# A nanobody against a Streptosporangium anti-sigma factor antagonist

The target is an anti-sigma factor antagonist from Streptosporangium, possibly a single domain of the protein. Its binding site spans two helical stretches and neighbouring loops, combining an exposed tryptophan, an aliphatic patch and several polar side chains.

Target sequence: MRDGAVSHFSVSVTDYRGCSVIALDGELDALSVPLLQQVLGDALARGRTHLVIDVAKLTFCDSTGIWVLAEGHQRAAAAGGRLTLAYVHGVLKRLLEVIRQAGVLPLDVEFITTLEW

Starting nanobody: QVQLVESGGGMVQPGGSLRLSCAASGFTFSDYWMSWVRRAPGKGPEWVSTIAEGRDRTSYADSVKGRFTISRDNAKNTLYLQMNSLKPEDTALYYCTAFSFTFDDDYLDAYSYWGQGTQVTVSS

The two are predicted to dock like this:
């Protein structure tokens, strides 16, 4: 699945300069996570290993959402690529910093700081 | 009052095994990510493994993958780390941590708790 929508969440995919940009709009939670998992899986199955997650319009994210992003990074890295977040905004930026400081999950801090900080 | 109490550390020879436990109280255990973080002498904290609120999602640092297994028993409010094929570089103080958050457009609520740690020493 390249694009899709459920409830108050939608995903769109655009290929760009050797990467796939996956734009998130709305709320990433237990109800919407399956859509993102499928989109990430489809992109990887098509050989797209450099994934950019555009979070400019992401308005909510729970623990399941963060877990799916971390899992996607691990899968992309295992395929020789990477997953990065673009347009990380204030509240999400604070969340990612708190996760790093708490020492609870190795979200790819290197790419987060390169793109939006 | 929130408490995380680690146990199961000790001295073991290279190639040996240990099982760490972390008893949790003072919060709703099943709502939290649970993690193991270790600190070797003279080094900063190193993430080891995390298990999600349920037991079906786990993640490991590359340095321990295939050797360590994280698990949880939500009925007993207990987190575990099975450590096999231990190496001298696994020598560290191992901390149990708990983390939960709610994020939306305008604010973040986050809760993070740490235990006092249990020492693991791997030497001949």
């Amino acid at each position: 699945m390249r694009d899709g929508a459920v409830s108050h969440f939608s995903v769109s995919v655009t290929d760009y300069r050797g990467c796939s940009v996956i734009a998130l709009d709305g709320e990433l939670d237990a109800l919407s996570v399956p859509l993102l998992q499928q989109v990430l899986g489809d992109a990887l199955a098509r050989g797209r290993t450099h994934l950019v997650i555009d979070v400019a319009k992401l308005t909510f994210c729970d623990s399941t959402g963060i877990w799916v992003l971390a899992e996607g990074h691990q899968r992309a890295a295992a395929a020789g690529g990477r997953l990065t977040l673009a347009y990380v905004h204030g509240v999400l930026k604070r969340l990612l910093e708190v996760i790093r400081q708490a020492g609870v999950l190795p979200l790819d801090v290197e790419f987060i700081t390169t793109l939006e900080w | 009052q929130v408490q995380l109490v680690e146990s199961g550390g000790g001295m073991v020879q290279p190639g040996g095994s240990l099982r760490l436990s972390c008893a949790a109280s003072g919060f709703t255990f099943s709502d939290y990510w649970m993690s193991w973080v270790r600190r070797a002498p003279g080094k900063g904290p190193e993430w080891v493994s995390t298990i999600a609120e349920g037991r079906d999602r786990t993640s490991y640092a590359d340095s321990v993958k295939g050797r360590f297994t994280i698990s949880r028993d939500n009925a007993k409010n207990t987190l575990y780390l099975q450590m096999n094929s231990l190496k001298p570089e696994d020598t560290a103080l191992y901390y149990c941590t708990a983390f939960s958050f709610t994020f939306d457009d305008d604010y973040l609520d986050a809760y993070s708790y740490w235990g006092q740690g249990t020492q693991v020493t791997v030497s001949s």

All structures and outcomes here are computed predictions, untested by experiment. Residues are numbered sequentially along each chain, not by an antibody scheme. Each step mutates the running best binder, mostly in its recognition loops, CDR1 to CDR3. Target residues are always labelled as such; the rest belong to the binder.

## CDR3 and the edge of the aliphatic patch

Problem 1. What is the effect of aspartate in place of Leu108?

Solution. Predicted affinity falls, and the starting design stays. In CDR3, Leu108 rests against target Arg94 and Leu95. Aspartate forms a salt bridge with that arginine but leaves the leucine, while Arg57 loses its bridge to target Glu71. Nonpolar contact seems more valuable here than a charge pair.

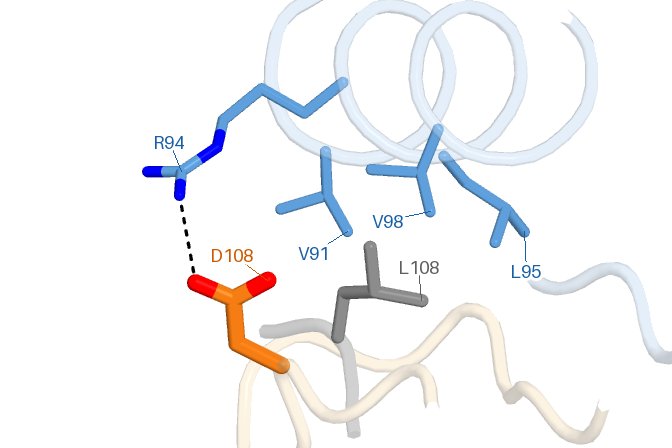
Aspartate (orange) in place of Leu108 (gray), with target Val91, Arg94, Leu95 and Val98 in blue. In every panel, a dashed line is a polar contact in that particular model; the discussion ignores those that don't recur across predictions.

Problem 2. How does leucine fare in place of Asp105?

Solution. Predicted affinity is about unchanged, so aspartate stays. Leucine still touches target Thr59, although their backbone hydrogen bond disappears. The Arg57 salt bridge goes too, suggesting that its loss alone need not be costly.

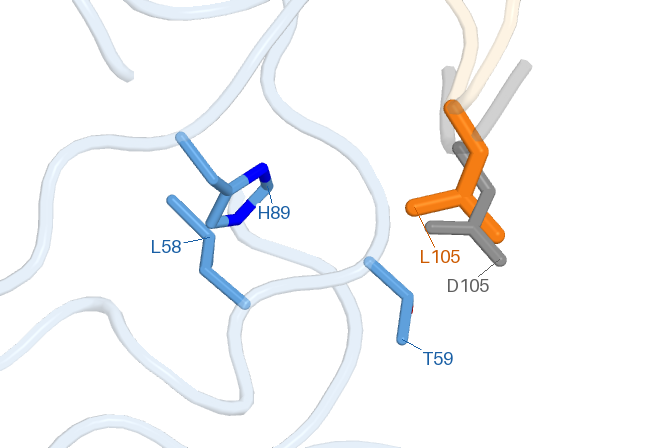
Leucine in place of Asp105, near target Leu58, Thr59 and His89.

Problem 3. What happens with glutamate in place of Ala110?

Solution. Predicted affinity rises, giving a new running best. Alanine only grazes target Val98, whereas glutamate lies against it, probably using the methylene groups of its longer side chain. No new salt bridge appears.

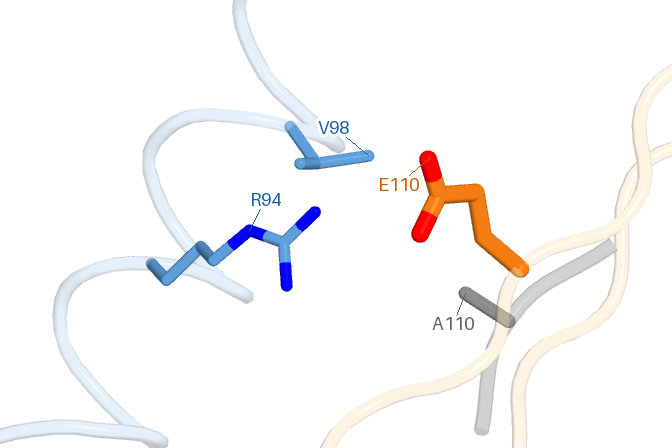
Glutamate in place of Ala110, near target Arg94 and Val98.

## CDR2 and CDR3 across the site

Problem 4. What does asparagine do in place of Thr50?

Solution. The variant is inferior by the score and is dropped. In CDR2, Thr50 touches target Trp67 and hydrogen-bonds to the backbone of target Val104. Asparagine bonds to the backbone of target Ala102 instead and leaves the tryptophan, while several CDR3 contacts rearrange. Threonine's compact pairing of methyl and hydroxyl apparently fits better.

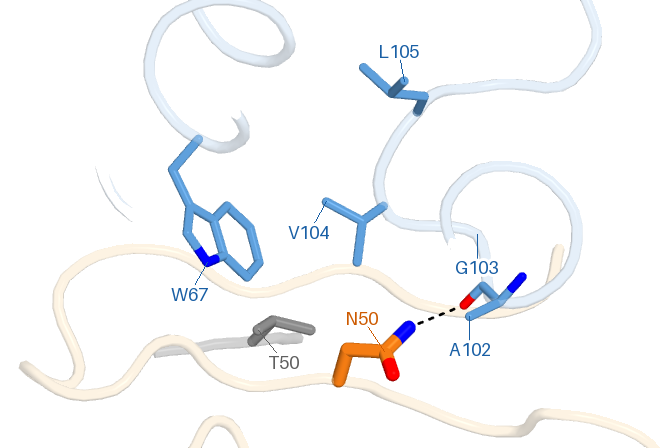
Asparagine in place of Thr50, near target Trp67, Ala102 and Val104.

Problem 5. What follows from leucine in place of Ala52, glycine in place of Asp105 and serine in place of Asp106?

Solution. Predicted affinity falls sharply, and none is kept. Leu52 still meets target Trp67, but Trp33 and Thr50 lose that ring, and the Arg57 salt bridge breaks. Gly105 gains a backbone hydrogen bond with target Thr59; position 106 still only brushes target Val91. Disturbance around the target tryptophan may be responsible, though no mutation is isolated.

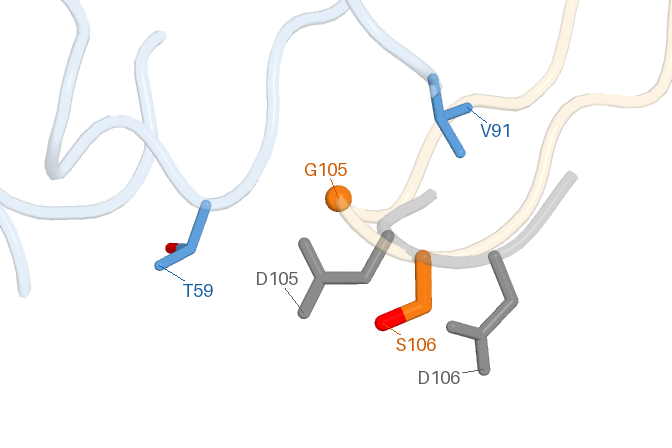
Glycine and serine in place of Asp105 and Asp106, near target Thr59 and Val91.

Problem 6. How does the binder respond to valine in place of Arg57, leucine in place of Asp105 and tyrosine in place of Asp106?

Solution. It is far inferior by the score, so the running best stands. Arg57 had lain against target Trp67 and paired with target Glu71, while both aspartates were peripheral. The variant cannot be placed reliably on the target, so its contacts are unknown. Losing arginine's reach and charge is one possible cause.

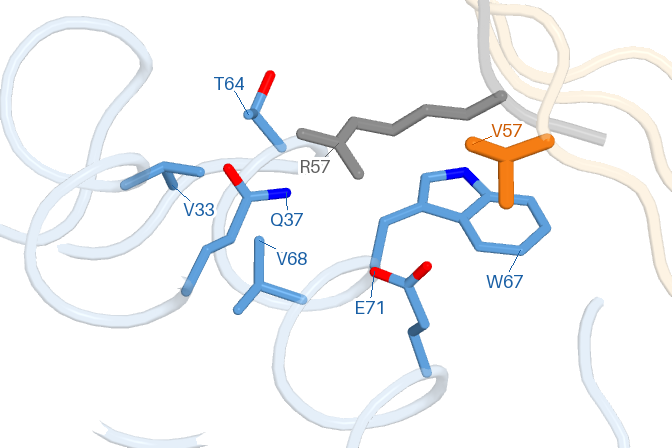
Valine in place of Arg57, with target residues including Trp67 and Glu71.

## CDR3 along the aliphatic patch

Problem 7. What comes of histidine in place of Ser112?

Solution. This step is superior by the score and is carried forward. Serine has no lasting contact with the target. The larger histidine reaches target Ala102, plausibly extending the covered surface.

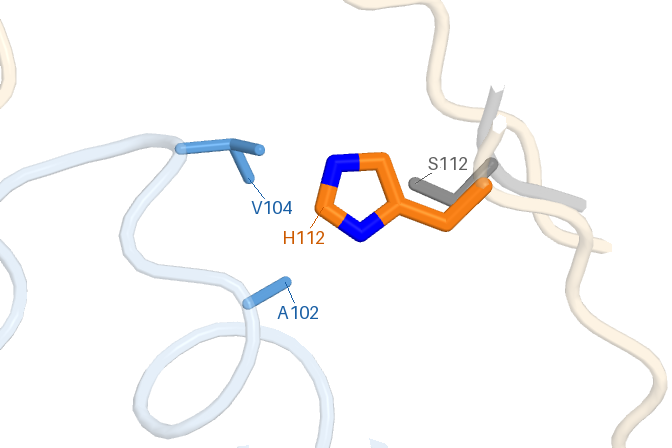
Histidine in place of Ser112, near target Ala102 and Val104.

Problem 8. What results from leucine in place of Phe99, serine in place of Phe103 and leucine in place of His112?

Solution. Predicted affinity falls steeply, and all three are discarded. Position 99 keeps target Ile99 but loses target Val98, Ala102 and Val104. Ser103 trades broad packing, including target Phe60, Val91 and Leu95, for a hydrogen bond to the backbone of target Cys61. Leu112 retains target Ala102. The combined loss of nonpolar contact is the likely cause.

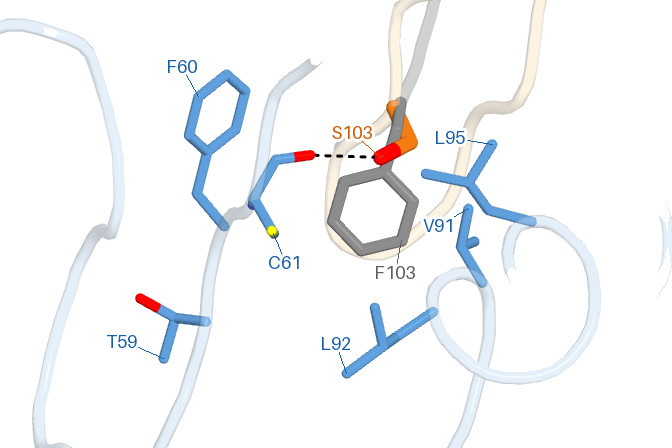
Serine in place of Phe103, near target Phe60, Cys61, Val91 and Leu95.

Problem 9. What does arginine do in place of Tyr111?

Solution. The two designs are about level by the score, and tyrosine remains. Neither side chain holds a steady contact with the target, which fits the result.

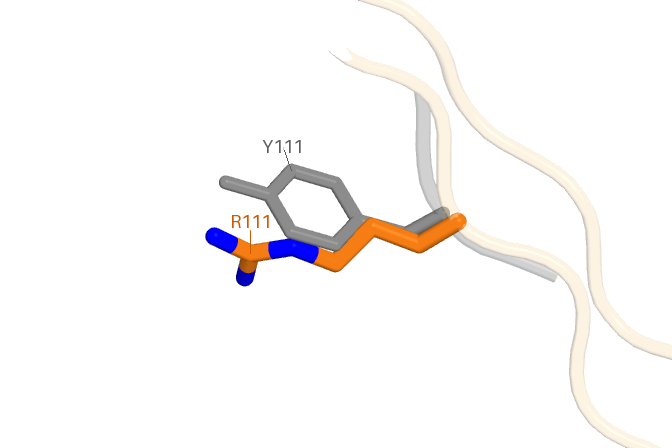
Arginine in place of Tyr111, with no target residue close enough to show.

Problem 10. What happens with glutamine in place of Phe103, isoleucine in place of Leu108 and arginine in place of Tyr111?

Solution. Predicted affinity rises, and all three enter the running best. Gln103 covers less than phenylalanine but keeps target Phe60 and Val91. Ile108 adds target Val91 and Val98 to leucine's contacts, while Arg111 stays unengaged. Elsewhere, the Asp106 backbone bonds to target Arg94, and His112 reaches target Val104. Isoleucine's wider packing may contribute, but this step cannot apportion credit.

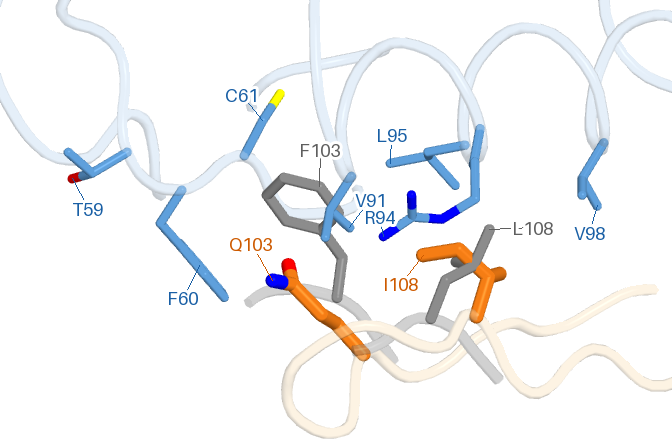
Glutamine and isoleucine in place of Phe103 and Leu108, near target Phe60, Val91, Leu95 and Val98.

## CDR1 and CDR2 around the target's tryptophan

Problem 11. How does valine fare in place of Trp33?

Solution. Predicted affinity falls a long way, so tryptophan stays. From CDR1, Trp33 hydrogen-bonds to target Ser63 and spans target Ile66, Trp67, Ile99, Val104 and Leu105. Valine reaches only the last of these, presumably leaving a hollow in the middle of the interface.

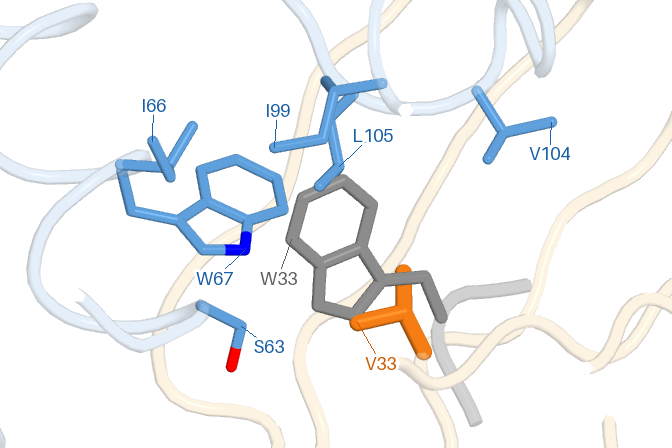
Valine in place of Trp33, near target Ser63, Trp67 and Leu105.

Problem 12. What follows from valine in place of Ala52, threonine in place of Glu53 and serine in place of Asp106?

Solution. The combination is far inferior by the score and is set aside. Thr53 loses glutamate's hydrogen bond to target Ser63, whereas Ser106 preserves the backbone bond to target Arg94. Val52 still touches target Trp67, but Trp33 and Thr50 no longer do, and the Arg57 salt bridge breaks. This echoes step 5 and points tentatively to the CDR2 mutations.

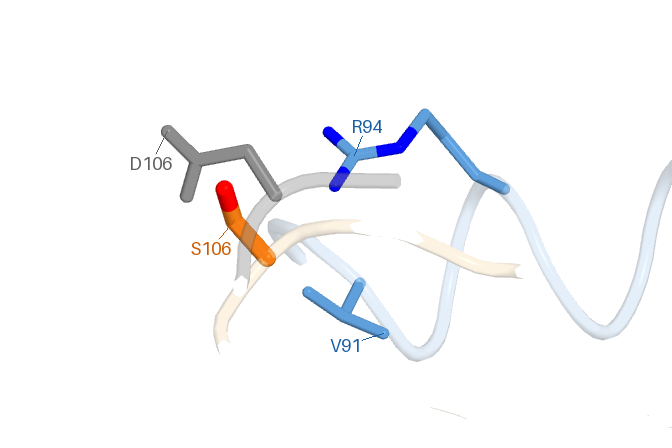
Serine in place of Asp106, near target Val91 and Arg94.

Problem 13. What is the effect of isoleucine in place of Ala52?

Solution. Predicted affinity falls, and alanine is retained. Both residues touch target Trp67, but Phe101 now loses target Asp62 and His112 loses target Val104. Bulk branching close to the backbone may nudge the binder out of position.

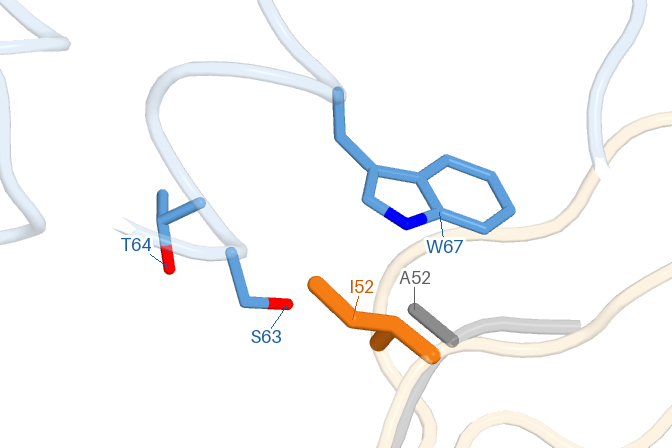
Isoleucine in place of Ala52, near target Ser63, Thr64 and Trp67.

Problem 14. What does leucine do in place of Ala52?

Solution. Predicted affinity holds roughly steady, and the running best is unchanged. Leucine touches target Ser63 as well as target Trp67. Trp33 loses its hydrogen bond, and both it and Thr50 leave the target tryptophan. New contacts may compensate, including Thr50 with target Leu105 and Arg57 with target Thr64. Leucine branches farther out than isoleucine, so shape seems to matter more than size.

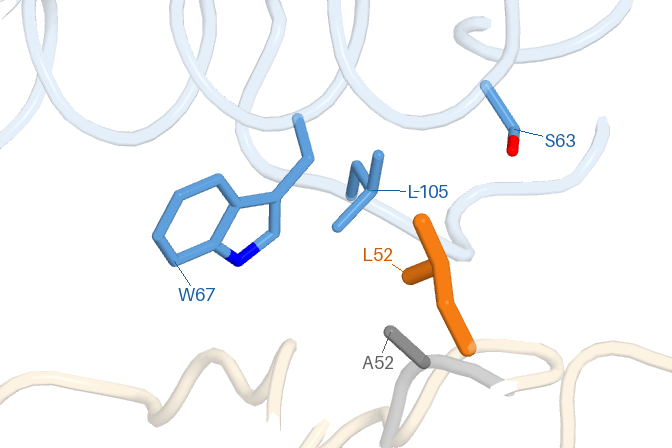
Leucine in place of Ala52, near target Ser63, Trp67 and Leu105.

Problem 15. What comes of tyrosine in place of Thr50?

Solution. By the score it is far inferior, so threonine stays. Tyrosine hydrogen-bonds to target Trp67 and reaches target Leu105 and Pro106, but gives up threonine's bond to target Val104. Ala52 and Ser59 lose the target tryptophan, and Arg57 its salt bridge. The large ring probably gains its contacts by displacing its neighbours.

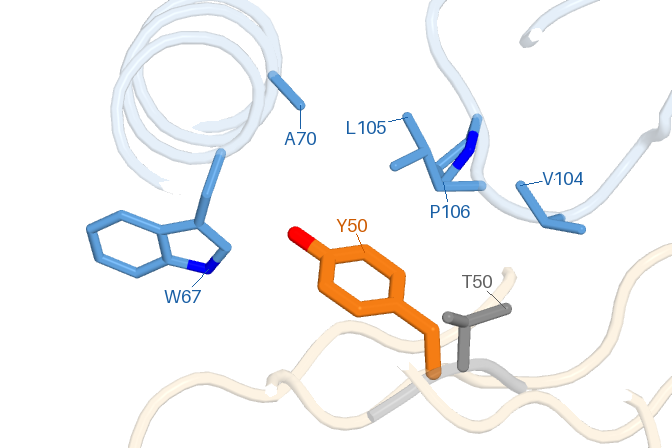
Tyrosine in place of Thr50, near target Trp67, Val104, Leu105 and Pro106.

Problem 16. How does phenylalanine fare in place of Trp33?

Solution. Predicted affinity falls sharply, and the mutation is dropped. Phenylalanine still touches target Ser63, Trp67 and Val104 but misses target Ile66, Ile99 and Leu105. It also lacks the ring NH that lets tryptophan donate a hydrogen bond. Aromatic character alone appears insufficient.

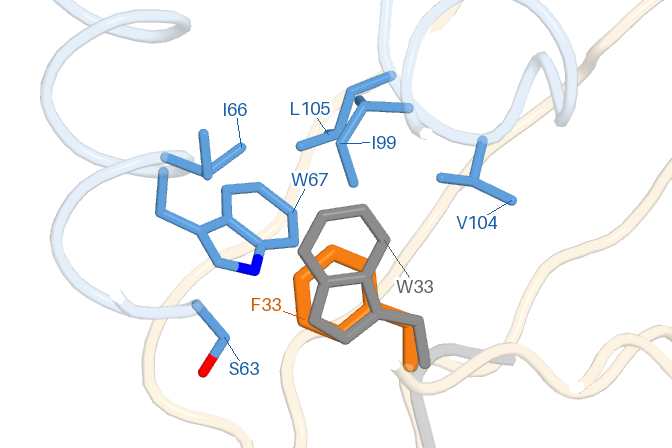
Phenylalanine in place of Trp33, near target Ser63, Ile66, Trp67 and Val104.

Problem 17. What happens with arginine in place of Trp33?

Solution. This variant is far inferior by the score and is not kept. No dependable bound arrangement emerges, so contacts cannot explain the result. A flexible, charged side chain is probably ill suited to the largely nonpolar surface that tryptophan covers.

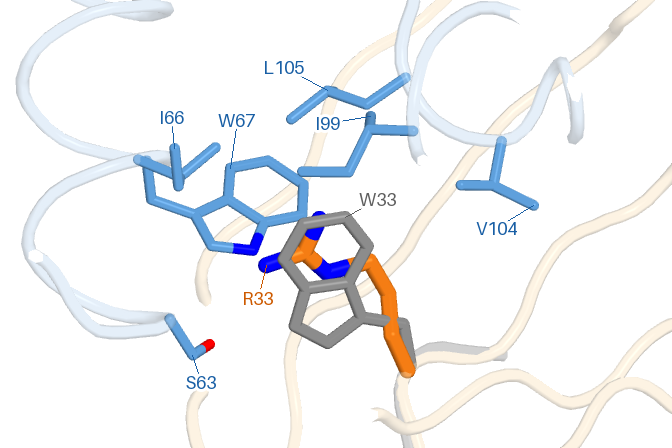
Arginine in place of Trp33, laid onto the earlier design's pose, near target Ile66, Trp67 and Val104.

## CDR3 between the helices

Problem 18. What results from tryptophan in place of Phe101, serine in place of Thr102 and leucine in place of Ile108?

Solution. Predicted affinity barely moves, and none is adopted. Trp101 keeps target Ser63 and Leu95 while exchanging target Asp62 for target Ile66. Position 102 has no steady contact either way, and Leu108 loses target Val98. The effects may be individually small or may cancel.

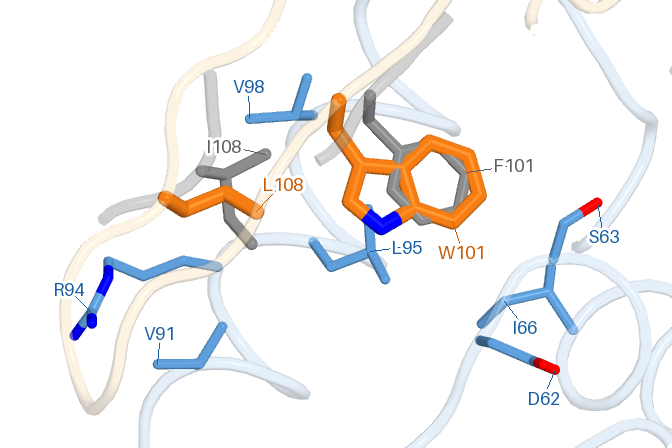
Tryptophan and leucine in place of Phe101 and Ile108, near target Ser63, Ile66, Leu95 and Val98.

## The whole interface

The overall best design comes from step 10 and carries Gln103, Ile108, Glu110, Arg111 and His112, all in CDR3. It is far superior to the start by the score, and its interface is predicted with confidence.

Final nanobody: QVQLVESGGGMVQPGGSLRLSCAASGFTFSDYWMSWVRRAPGKGPEWVSTIAEGRDRTSYADSVKGRFTISRDNAKNTLYLQMNSLKPEDTALYYCTAFSFTQDDDYIDERHYWGQGTQVTVSS

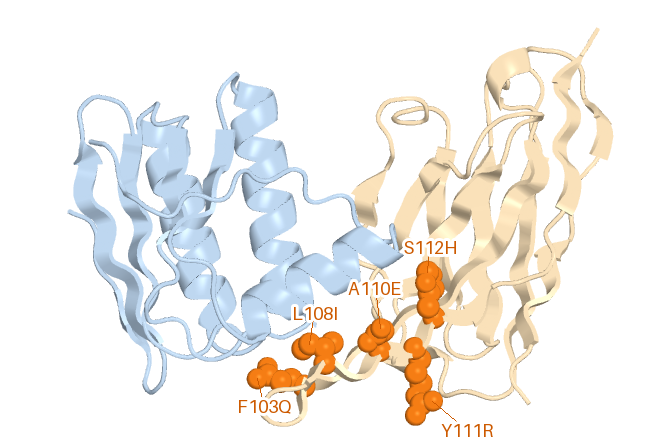
The final complex, with the target pale blue, the binder pale orange and side chains that differ from the start as orange spheres.

The predictions favor tryptophan at binder position 33, spanning target Ser63, Trp67 and the aliphatic patch. Around the target tryptophan, they favor compact Thr50 and Ala52, with leucine tolerated at 52. Glu53 and Arg57 supply polar partners for target Ser63 and Glu71, although neither was mutated alone.

In CDR3, the predictions favor broad coverage of the patch from target Val91 to Val104: aromatic residues at 99 and 101, an aliphatic residue at 108, and side chains at 110 and 112 long enough to reach the surface. Glutamine is acceptable at 103 in the combination tried, and position 111 appears permissive. They disfavor replacing Trp33, placing asparagine or tyrosine at 50 or isoleucine at 52, and trading the packing at 108 for a salt bridge.